Interviewer: The target is a flavoprotein from Ktedonobacterales, and the sequence shown may be just one domain of it.

Target sequence: MTEEITKRVIYHIVCAAPPAQDVQAFVHLAQAAGWDVCLIATPHAKSFIDGQYLEQLTGHPVRSEFKPIGTTDIFPKMDAMVIAPMTLNTTTKWAQGHADTLALSQLCKGLGLGLPIVAAPCITGPFSRHPAFSPSIALLREYGVKVLYDPERYPAPQIVPWPSILEALNAAASYGPAASF

Starting antibody Fv, each chain numbered sequentially: VH: DVQLQESGPSLVKPSQTLSLTCSVTGDSIAEGVYSWIRKFPGNRLEYMGFVFDGDITLYNPSLKSRISITRDTSKNQYYLDLNSVTTEDTATYYCANMRRGYWGQGTLVTVSA VL: DIVLTQSPATLSVTPGNSVSLSCRASQSILYSQHWYQQKSHESPRLLIKYATQLESGIPSRFSGSGSGTDFTLSINSVETEDFGMYFCQQPFPANRTFGGGTKLEIK

Predicted starting complex, target first:
């Protein structure tokens, strides 16, 4: 059975923050824009999402763990990434190159491949004032990540709106990181 | 079987703190999102908030200055504290894991002088 | 804040007839809308998730439709066990809100 395989693929990383409960809204928007969406949830984020519904919606299982040795993973290769919501824990670990979870491994791989990546932090309570947060965001931006963080207009437990995240993704994916001069 | 059970006072005086406990059996609260919901006389429901993993909470903005939701995973319990209550806080209070469809039976709390 | 407005407030129906309940959101919530039922002396029960998805164990006479700002719960051939309150709910992270409810009662 063959179907068109020309759709570009986005890996959507979902962390454990309140907006994770609404990630299906982004999936709908991204699919309407022609993206093939593959979801990766951090271990704690699984409690926020309906994995069965998301699998039905995307046509892919929601992943959170590395595959056992000898199993075949049929996630298509990623062309772009979104991480929304992004927690302080993931922000700091990713900026420092930690790759010890599936989500972090893929995020680090995305940076190494020079892929378009959009991040939307949701930092609740005192975590927004943690001294590691701002430097980690600055590092991610230096690495080429488009970080959408607007706590004045969208204070935690909000993130920037899903349509804004998709707009930023589409803009980043139009320029392509391989266009070097 | 998963069971949730609300407990606490059925009568609270105005200006005091309403404190409720949800006891969970058959599931661990350590890995779930657990919420408080209330039903007013006249059948209006209000989502109050949730707790997850100690430092992750969401509170209804109308309650944010008065509400605290906490948990004790060693007892497999989570708690509601609602400060400075008035008669308008009279309601049936439910604890729930809404995503998994687990609800307590509800407990009526009356706020009156 | 997103406000959910349900109509009618009360709906009287003879068992066997079909009904539709309306929910309108003050701004688009795409498909992020759920329907709950609450019978007397019972806890709320999820009927429809994500506007159109029937929850496991819910009778097929219930169905949901709509997207964006306008949502409908339909009950084909109402049964006596269906009387009670029906709530529209949106799980948007900032404020997880319920509509004001529709009471379904026997005519």
């Amino acid at each position: 059975m063959t179907e068109e395989i020309t759709k570009r693929v986005i890996y959507h990383i979902v962390c454990a923050a309140p907006p994770a409960q609404d990630v299906q809204a982004f999936v709908h928007l991204a699919q309407a824009a022609g993206w093939d969406v593959c979801l990766i949830a951090t271990p704690h984020a699984k409690s926020f999402i309906d994995g069965q519904y998301l699998e039905q919606l995307t046509g892919h299982p929601v992943r959170s763990e590395f595959k056992p040795i000898g199993t075949t993973d049929i996630f298509p290769k990623m062309d772009a990434m979104v991480i929304a919501p992004m927690t302080l824990n993931t922000t700091t670990k990713w900026a420092q190159g930690h790759a010890d979870t599936l989500a972090l491994s893929q995020l680090c791989k995305g940076l190494g491949l020079g892929l378009p990546i959009v991040a939307a932090p949701c930092i609740t309570g005192p975590f927004s004032r943690h001294p590691a947060f701002s430097p980690s965001i600055a590092l991610l931006r230096e690495y080429g990540v488009k970080v959408l963080y607007d706590p004045e207009r969208y204070p935690a437990p909000q993130i920037v709106p899903w349509p804004s995240i998709l707009e930023a993704l589409n803009a980043a994916a139009s320029y392509g990181p391989a266009a070097s001069f | 079987d998963v069971q949730l059970q609300e407990s606490g006072p059925s009568l609270v005086k105005p200006s005091q703190t309403l404190s409720l406990t949800c006891s969970v059996t058959g599931d661990s609260i350590a890995e779930g999102v657990y919420s408080w919901i209330r039903k007013f006389p006249g059948n209006r429901l209000e989502y109050m908030g949730f707790v997850f993993d100690g430092d992750i909470t969401l509170y209804n903005p109308s309650l944010k200055s008065r509400i605290s939701i906490t948990r004790d995973t060693s007892k497999n319990q989570y708690y509601l504290d609602l400060n400075s209550v008035t008669t308008e806080d009279t309601a049936t209070y439910y604890c729930a894991n809404m995503r998994r469809g687990y609800w307590g039976q509800g407990t009526l709390v009356t706020v009156s002088a | 804040d997103i406000v959910l407005t349900q109509s009618p407030a009360t709906l009287s129906v003879t068992p066997g007839n079909s009904v539709s309940l309306s929910c309108r959101a003050s701004q688009s919530i795409l498909y992020s809308q759920h329907w709950y039922q609450q019978k007397s002396h019972e806890s709320p029960r999820l009927l429809i998730k994500y506007a159109t998805q029937l929850e496991s164990g819910i009778p097929s006479r219930f169905s949901g439709s709509g997207s964006g700002t306008d949502f409908t719960l339909s009950i084909n051939s109402v049964e006596t066990e269906d009387f009670g309150m029906y709530f529209c709910q949106q799980p948007f992270p900032a404020n997880r809100t319920f509509g004001g409810g529709t009471k379904l009662e026997i005519k």

Every structure and every outcome discussed here is a model's prediction; none was measured in a laboratory. The first variant is light Y31L/Y50F/A94K. What do the old residues touch?

Designer: Light Y31 packs against target H28, and light Y50 lies against target Q24, D50 and Y53. Light A94 only grazes target P157 and Q158. The variant shows a large predicted loss, so the starting design stays the best so far. The model no longer places the antibody reliably, so there are no new contacts to interpret. Removing two tyrosine hydroxyls and adding a positive charge may all matter, but the three changes can't be separated.

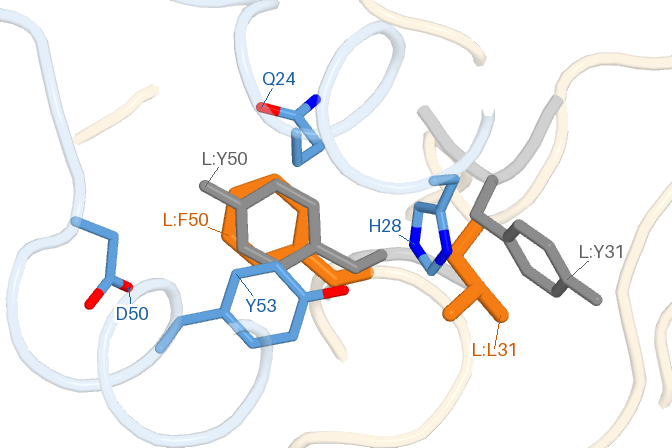
Light Y31L and Y50F near target Q24, H28, D50 and Y53, with the old side chains gray, the new ones orange and the target blue. Only one of the repeated predictions is pictured each time, with dashes for its possible hydrogen bonds; the discussion ignores those that don't recur across predictions.

Interviewer: Next, heavy R99S with light Y31F/Y50D. What does R99 do beforehand?

Designer: Its side chain hydrogen-bonds to the backbone of target S47 and packs on S47, F48 and I49. Light Y31 and Y50 are as before. Predicted binding is far weaker, and the variant is dropped. The antibody shifts on the target. S99 now hydrogen-bonds to the backbone of target F48 and packs on Q21, F31 keeps its contact with H28, and D50 hydrogen-bonds to H28 and Y53. Meanwhile light S32 loses its hydrogen bonds to target D22 and Q24. Serine and aspartate are both smaller than what they replace, which may cost packing, though no single change can be blamed.

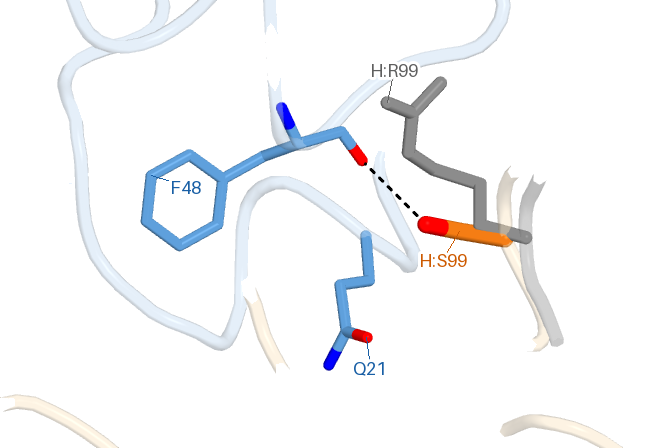
Heavy R99S near target Q21 and F48, with the old binder laid onto the new pose.

Interviewer: Now heavy R99L alone, from the starting design. That gives up the arginine's hydrogen bond.

Designer: It does, along with the arginine's packing on target S47, F48 and I49. Even so, the variant comes out ahead in the prediction, and it becomes the best design so far. L99 packs on target F48 and I49, while the side chain of neighbouring heavy R100 picks up a hydrogen bond to the backbone of I49. The likely reason is that a greasy side chain suits a greasy patch better than a charged one.

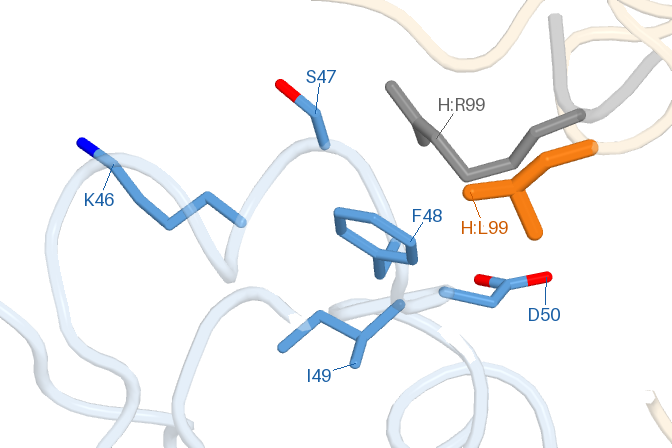
Heavy R99L near target K46, S47, F48, I49 and D50.

Interviewer: Heavy E31D shortens an acid by one carbon. What is E31 doing?

Designer: Its backbone, not its side chain, hydrogen-bonds to target S47. Predicted affinity is essentially unchanged, so the change isn't carried forward. D31 makes the same backbone bond, and light F92 loses its packing on target D22. If the backbone does the work here, a shorter side chain would be expected to matter little.

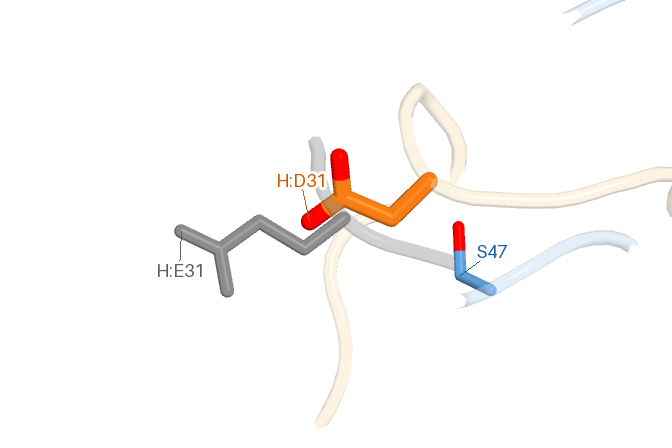
Heavy E31D near target S47.

Interviewer: Then three changes in CDR-H2, heavy F50W/F52T/L58M. What is there to lose?

Designer: F50 packs on target P18 and F48, F52 packs on S47 and F48, and L58 only brushes P18 and P157. The result is a predicted gain, and this is the new best design so far. W50 spans target P18 and P157, T52 still packs on F48, and M58 has no steady contact. Nearby, the side chain of heavy E31 now hydrogen-bonds to target H44 and packs on it, and the backbone of heavy G32 bonds to S47. A broad aromatic ring against two prolines is a plausible source of the gain, but the three changes arrive together.

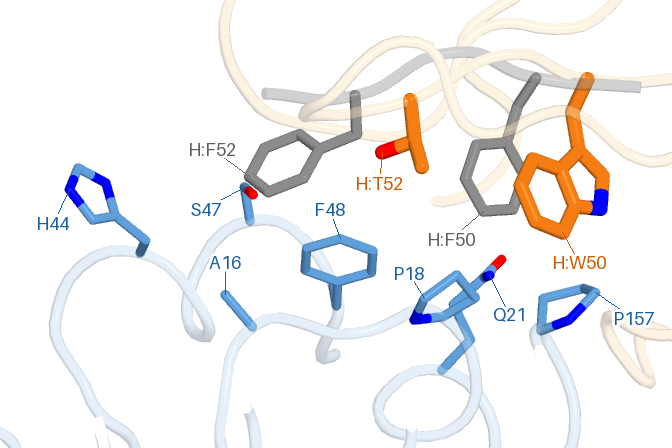
Heavy F50W and F52T near target A16, P18, Q21, H44, S47, F48 and P157.

Interviewer: Heavy I56N swaps a greasy residue for a polar one. Where does I56 sit?

Designer: It is in CDR-H2, packed on target P18, T124 and P157. The variant falls behind in the prediction, and I56 stays. N56 only grazes P18 and T124 and no longer reaches P157. Asparagine's polar amide is probably a poor match for a site lined by prolines.

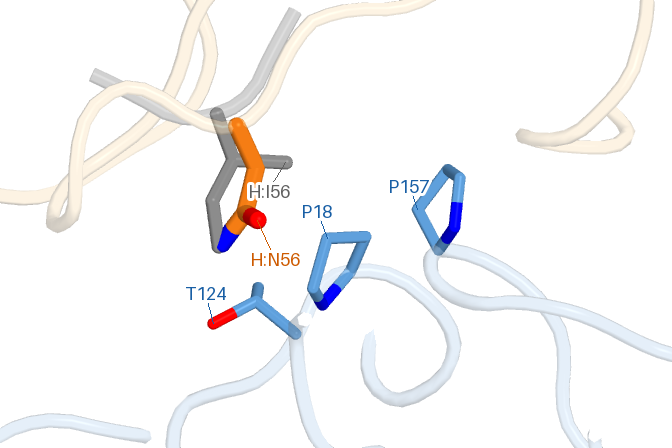
Heavy I56N near target P18, T124 and P157.

Interviewer: Back to CDR-H3 with heavy L99E, where the leucine packs on target F48 and I49.

Designer: Here the predicted loss is large, and L99 is kept. The model finds no dependable placement for the variant, so there are no new contacts to read. The inference is simple: a negative charge is badly suited to a spot where leucine rests on greasy residues.

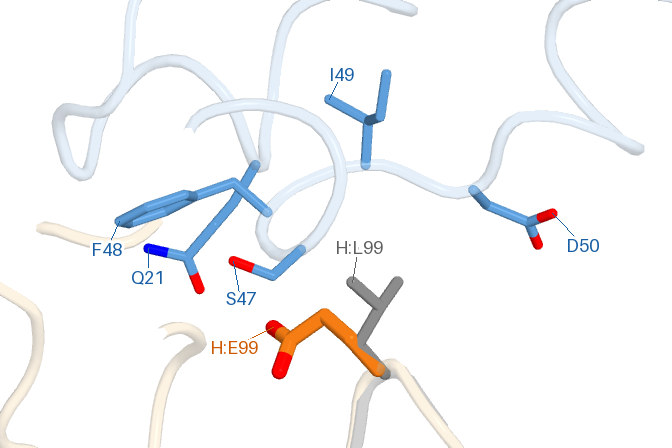
Heavy L99E near target Q21, S47, F48, I49 and D50.

Interviewer: Heavy V33L keeps the greasy character and adds bulk. What does V33 touch?

Designer: It packs on target Q21 and F48. Predicted binding is weaker with leucine, so valine remains. L33 packs on P18 and Q21 but gives up F48. Around it, heavy T52 also loses F48 and heavy I56 loses P18, while heavy L99 gains Q21 and light P93 trades Q21 for P18. The extra bulk probably disturbs a close fit.

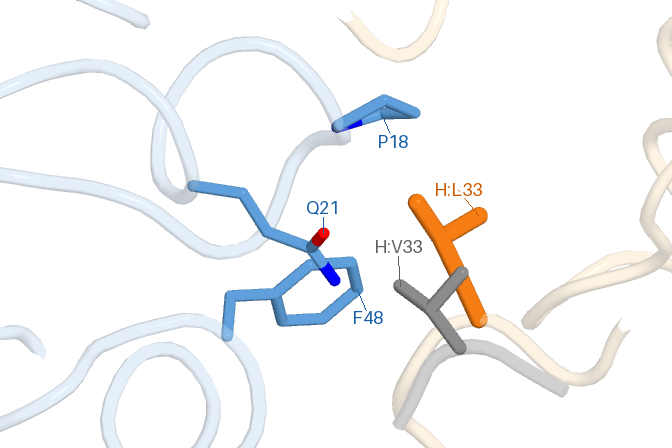
Heavy V33L near target P18, Q21 and F48.

Interviewer: The next variant spans both chains: heavy D53E with light F92Y/R96K.

Designer: Heavy D53 packs on target F48, light F92 on D22, and light R96 hydrogen-bonds to Q21. Predicted affinity increases, and this variant becomes the best design so far. E53 now hydrogen-bonds to target H44, Y92 merely skims D22 and Q158, and K96 keeps the bond to Q21. The longer acid may simply reach the histidine better, though this variant alone can't say how the gain is shared.

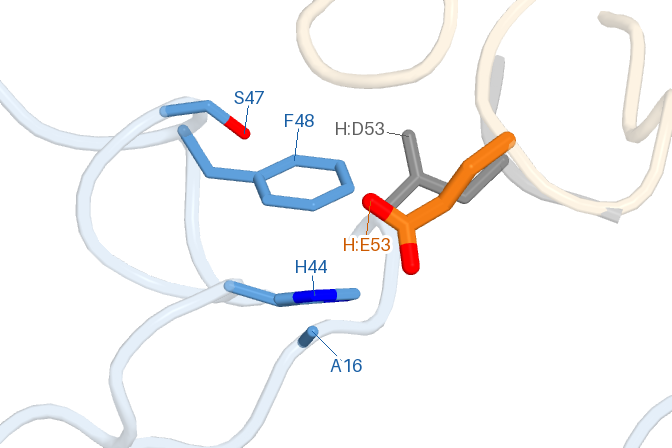
Heavy D53E near target A16, H44, S47 and F48.

Interviewer: Light K96R puts the arginine back by itself, so it tests one of those three changes.

Designer: Yes, and K96 starts with its hydrogen bond to target Q21. The variant shows a predicted loss, so lysine stays. R96 makes the same bond, so the contacts don't explain the difference. What the comparison does show is that lysine is the favored residue here, with the other two changes in place.

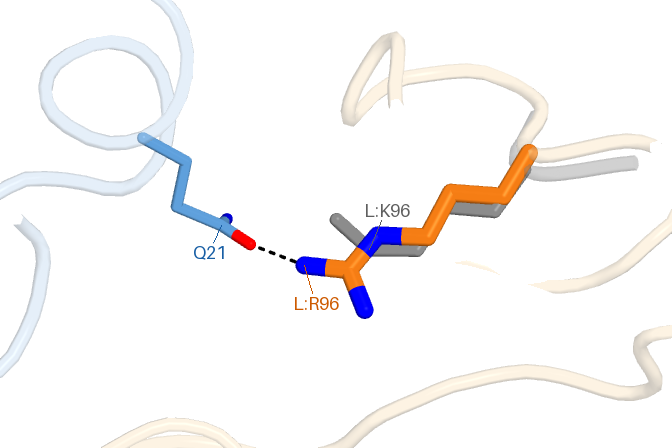
Light K96R near target Q21.

Interviewer: Heavy E31D/V33L with light Y92F revisits three positions. Has anything changed around them?

Designer: E31 has: its side chain now hydrogen-bonds to target H44 and packs on it. V33 still packs on Q21 and F48, and light Y92 hardly touches the target. The variant is far behind in the prediction and is set aside. D31 bonds to target S47 instead of H44, L33 keeps only Q21, and F92 regains its packing on D22. The G32 backbone bond to S47 disappears, as does L99's contact with D50. Aspartate may be too short to hold H44, and V33L is already unfavorable alone, but the shares remain unknown.

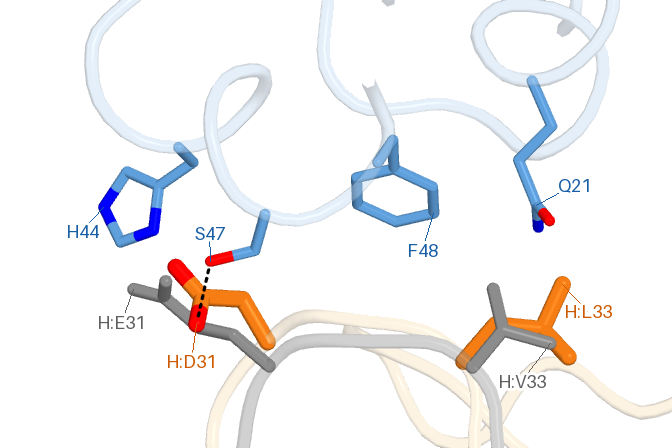
Heavy E31D and V33L near target Q21, H44, S47 and F48.

Interviewer: Heavy V33L/T52Y with light Y92F puts a large aromatic at 52, where T52 packs on target F48.

Designer: V33 and Y92 start with the contacts just described. Again there is a large predicted loss, and the best design so far is unchanged. Y52 does gain contacts: its side chain hydrogen-bonds to the backbone of target A16 and packs on A17, P18 and F48. L33 moves to P18 and Q21, and F92 packs on D22. But heavy E31 loses its packing on H44, E53 its hydrogen bond there, and G32 its bond to S47. Added bulk at 33 and 52 may displace those neighbours, with no way to divide the blame.

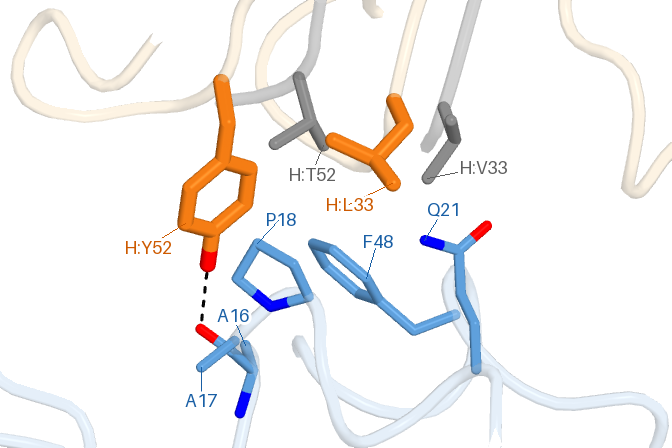
Heavy V33L and T52Y near target A16, A17, P18, Q21 and F48.

Interviewer: Light L30V trims a greasy side chain in CDR-L1.

Designer: L30 packs on target A25 and L29. The variant comes out behind in the prediction, and leucine stays. V30 touches the same two residues, so the contact pattern alone doesn't account for the loss. A smaller side chain perhaps fills the space less well.

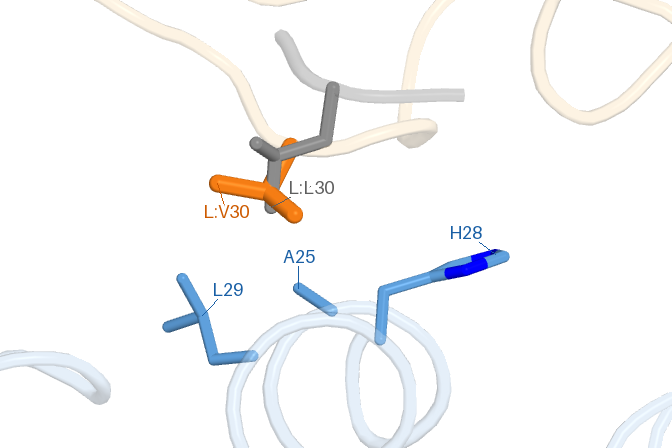
Light L30V near target A25, H28 and L29.

Interviewer: Light L30I/Y50K/Y92Q changes the light chain only. Could a lysine at 50 pair with target D50?

Designer: On charge alone, it could. The existing Y50 packs on target Q24, D50 and Y53, L30 on A25 and L29, and Y92 barely makes contact. Yet predicted binding is far weaker, and the variant is rejected. No trustworthy placement emerges, so whether that pairing forms can't be judged. Losing the aromatic ring at 50 is a reasonable suspect, but not an isolated one.

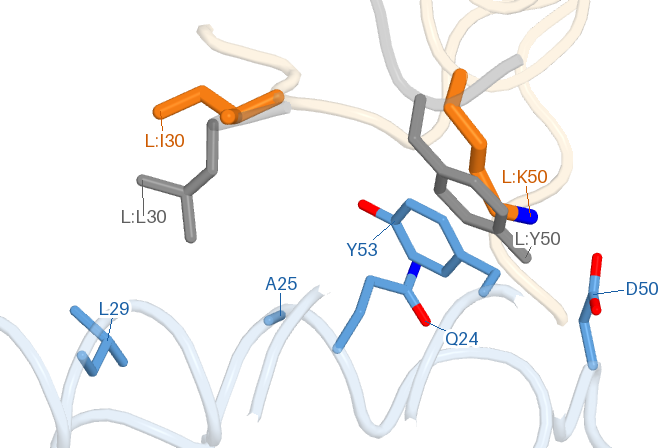
Light L30I and Y50K near target Q24, A25, L29, D50 and Y53.

Interviewer: And heavy W50G/L99G with light Y50T?

Designer: W50 packs on target P18 and P157, L99 on F48, I49 and D50, and light Y50 on Q24, D50 and Y53. The variant suffers a large predicted loss, and its position on the target is unreliable. Three sizeable side chains shrink at once, which probably strips away much of the packing, though their separate costs stay hidden.

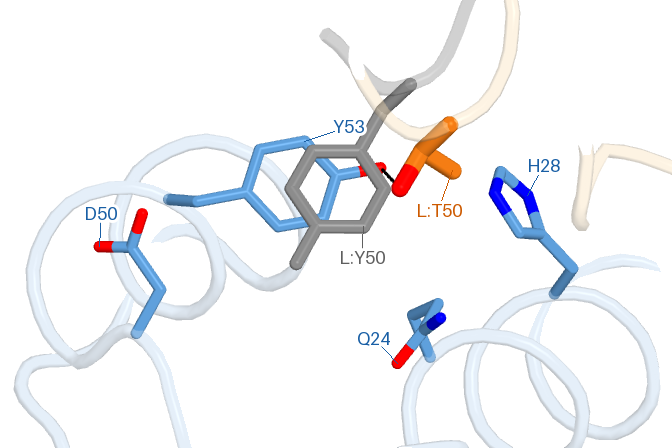
Light Y50T near target Q24, H28, D50 and Y53.

Interviewer: So which design ends up best?

Designer: The one carrying heavy F50W/F52T/D53E/L58M/R99L and light F92Y/R96K, with a large predicted gain over the start.

Final antibody Fv: VH: DVQLQESGPSLVKPSQTLSLTCSVTGDSIAEGVYSWIRKFPGNRLEYMGWVTEGDITMYNPSLKSRISITRDTSKNQYYLDLNSVTTEDTATYYCANMLRGYWGQGTLVTVSA VL: DIVLTQSPATLSVTPGNSVSLSCRASQSILYSQHWYQQKSHESPRLLIKYATQLESGIPSRFSGSGSGTDFTLSINSVETEDFGMYFCQQPYPANKTFGGGTKLEIK

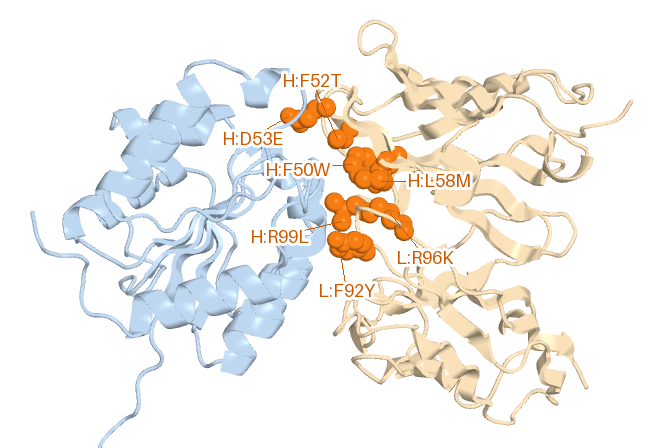
The whole final complex, target pale blue and binder pale orange, with the side chains that differ from the start as orange spheres.

Interviewer: What does this target want from a binder?

Designer: The predictions favor a greasy heavy-chain surface over target P18, F48, I49 and P157. Heavy 99 wants leucine: arginine and glutamate each lose to it directly, and serine and glycine appear only in losing combinations. Heavy 56 favors isoleucine over asparagine, and heavy 33 favors valine over bulkier leucine. Tryptophan at heavy 50 looks useful, but it arrives with other changes.

Beside that patch, target H44 seems to welcome acids at heavy 31 and 53. Glutamate at 31 matches aspartate before the H44 contact exists; afterwards, aspartate is tried only in a losing combination. Glutamate at 53 is part of a winning combination, never tested alone.

On the light chain, leucine at 30 beats valine, and lysine at 96 beats arginine. Tyrosine at 50 is worth keeping, since phenylalanine, aspartate, lysine and threonine all sit in variants with large predicted losses, though never alone. Light S32, K49 and Q53 make polar contacts with target Q24, D50 and Q56, but they are never varied, so their importance is untested.

What to avoid is charge or polarity against the greasy patch, extra bulk at heavy 33, and judging a change by its contact count: heavy T52Y gains contacts within a variant that is predicted to bind far worse.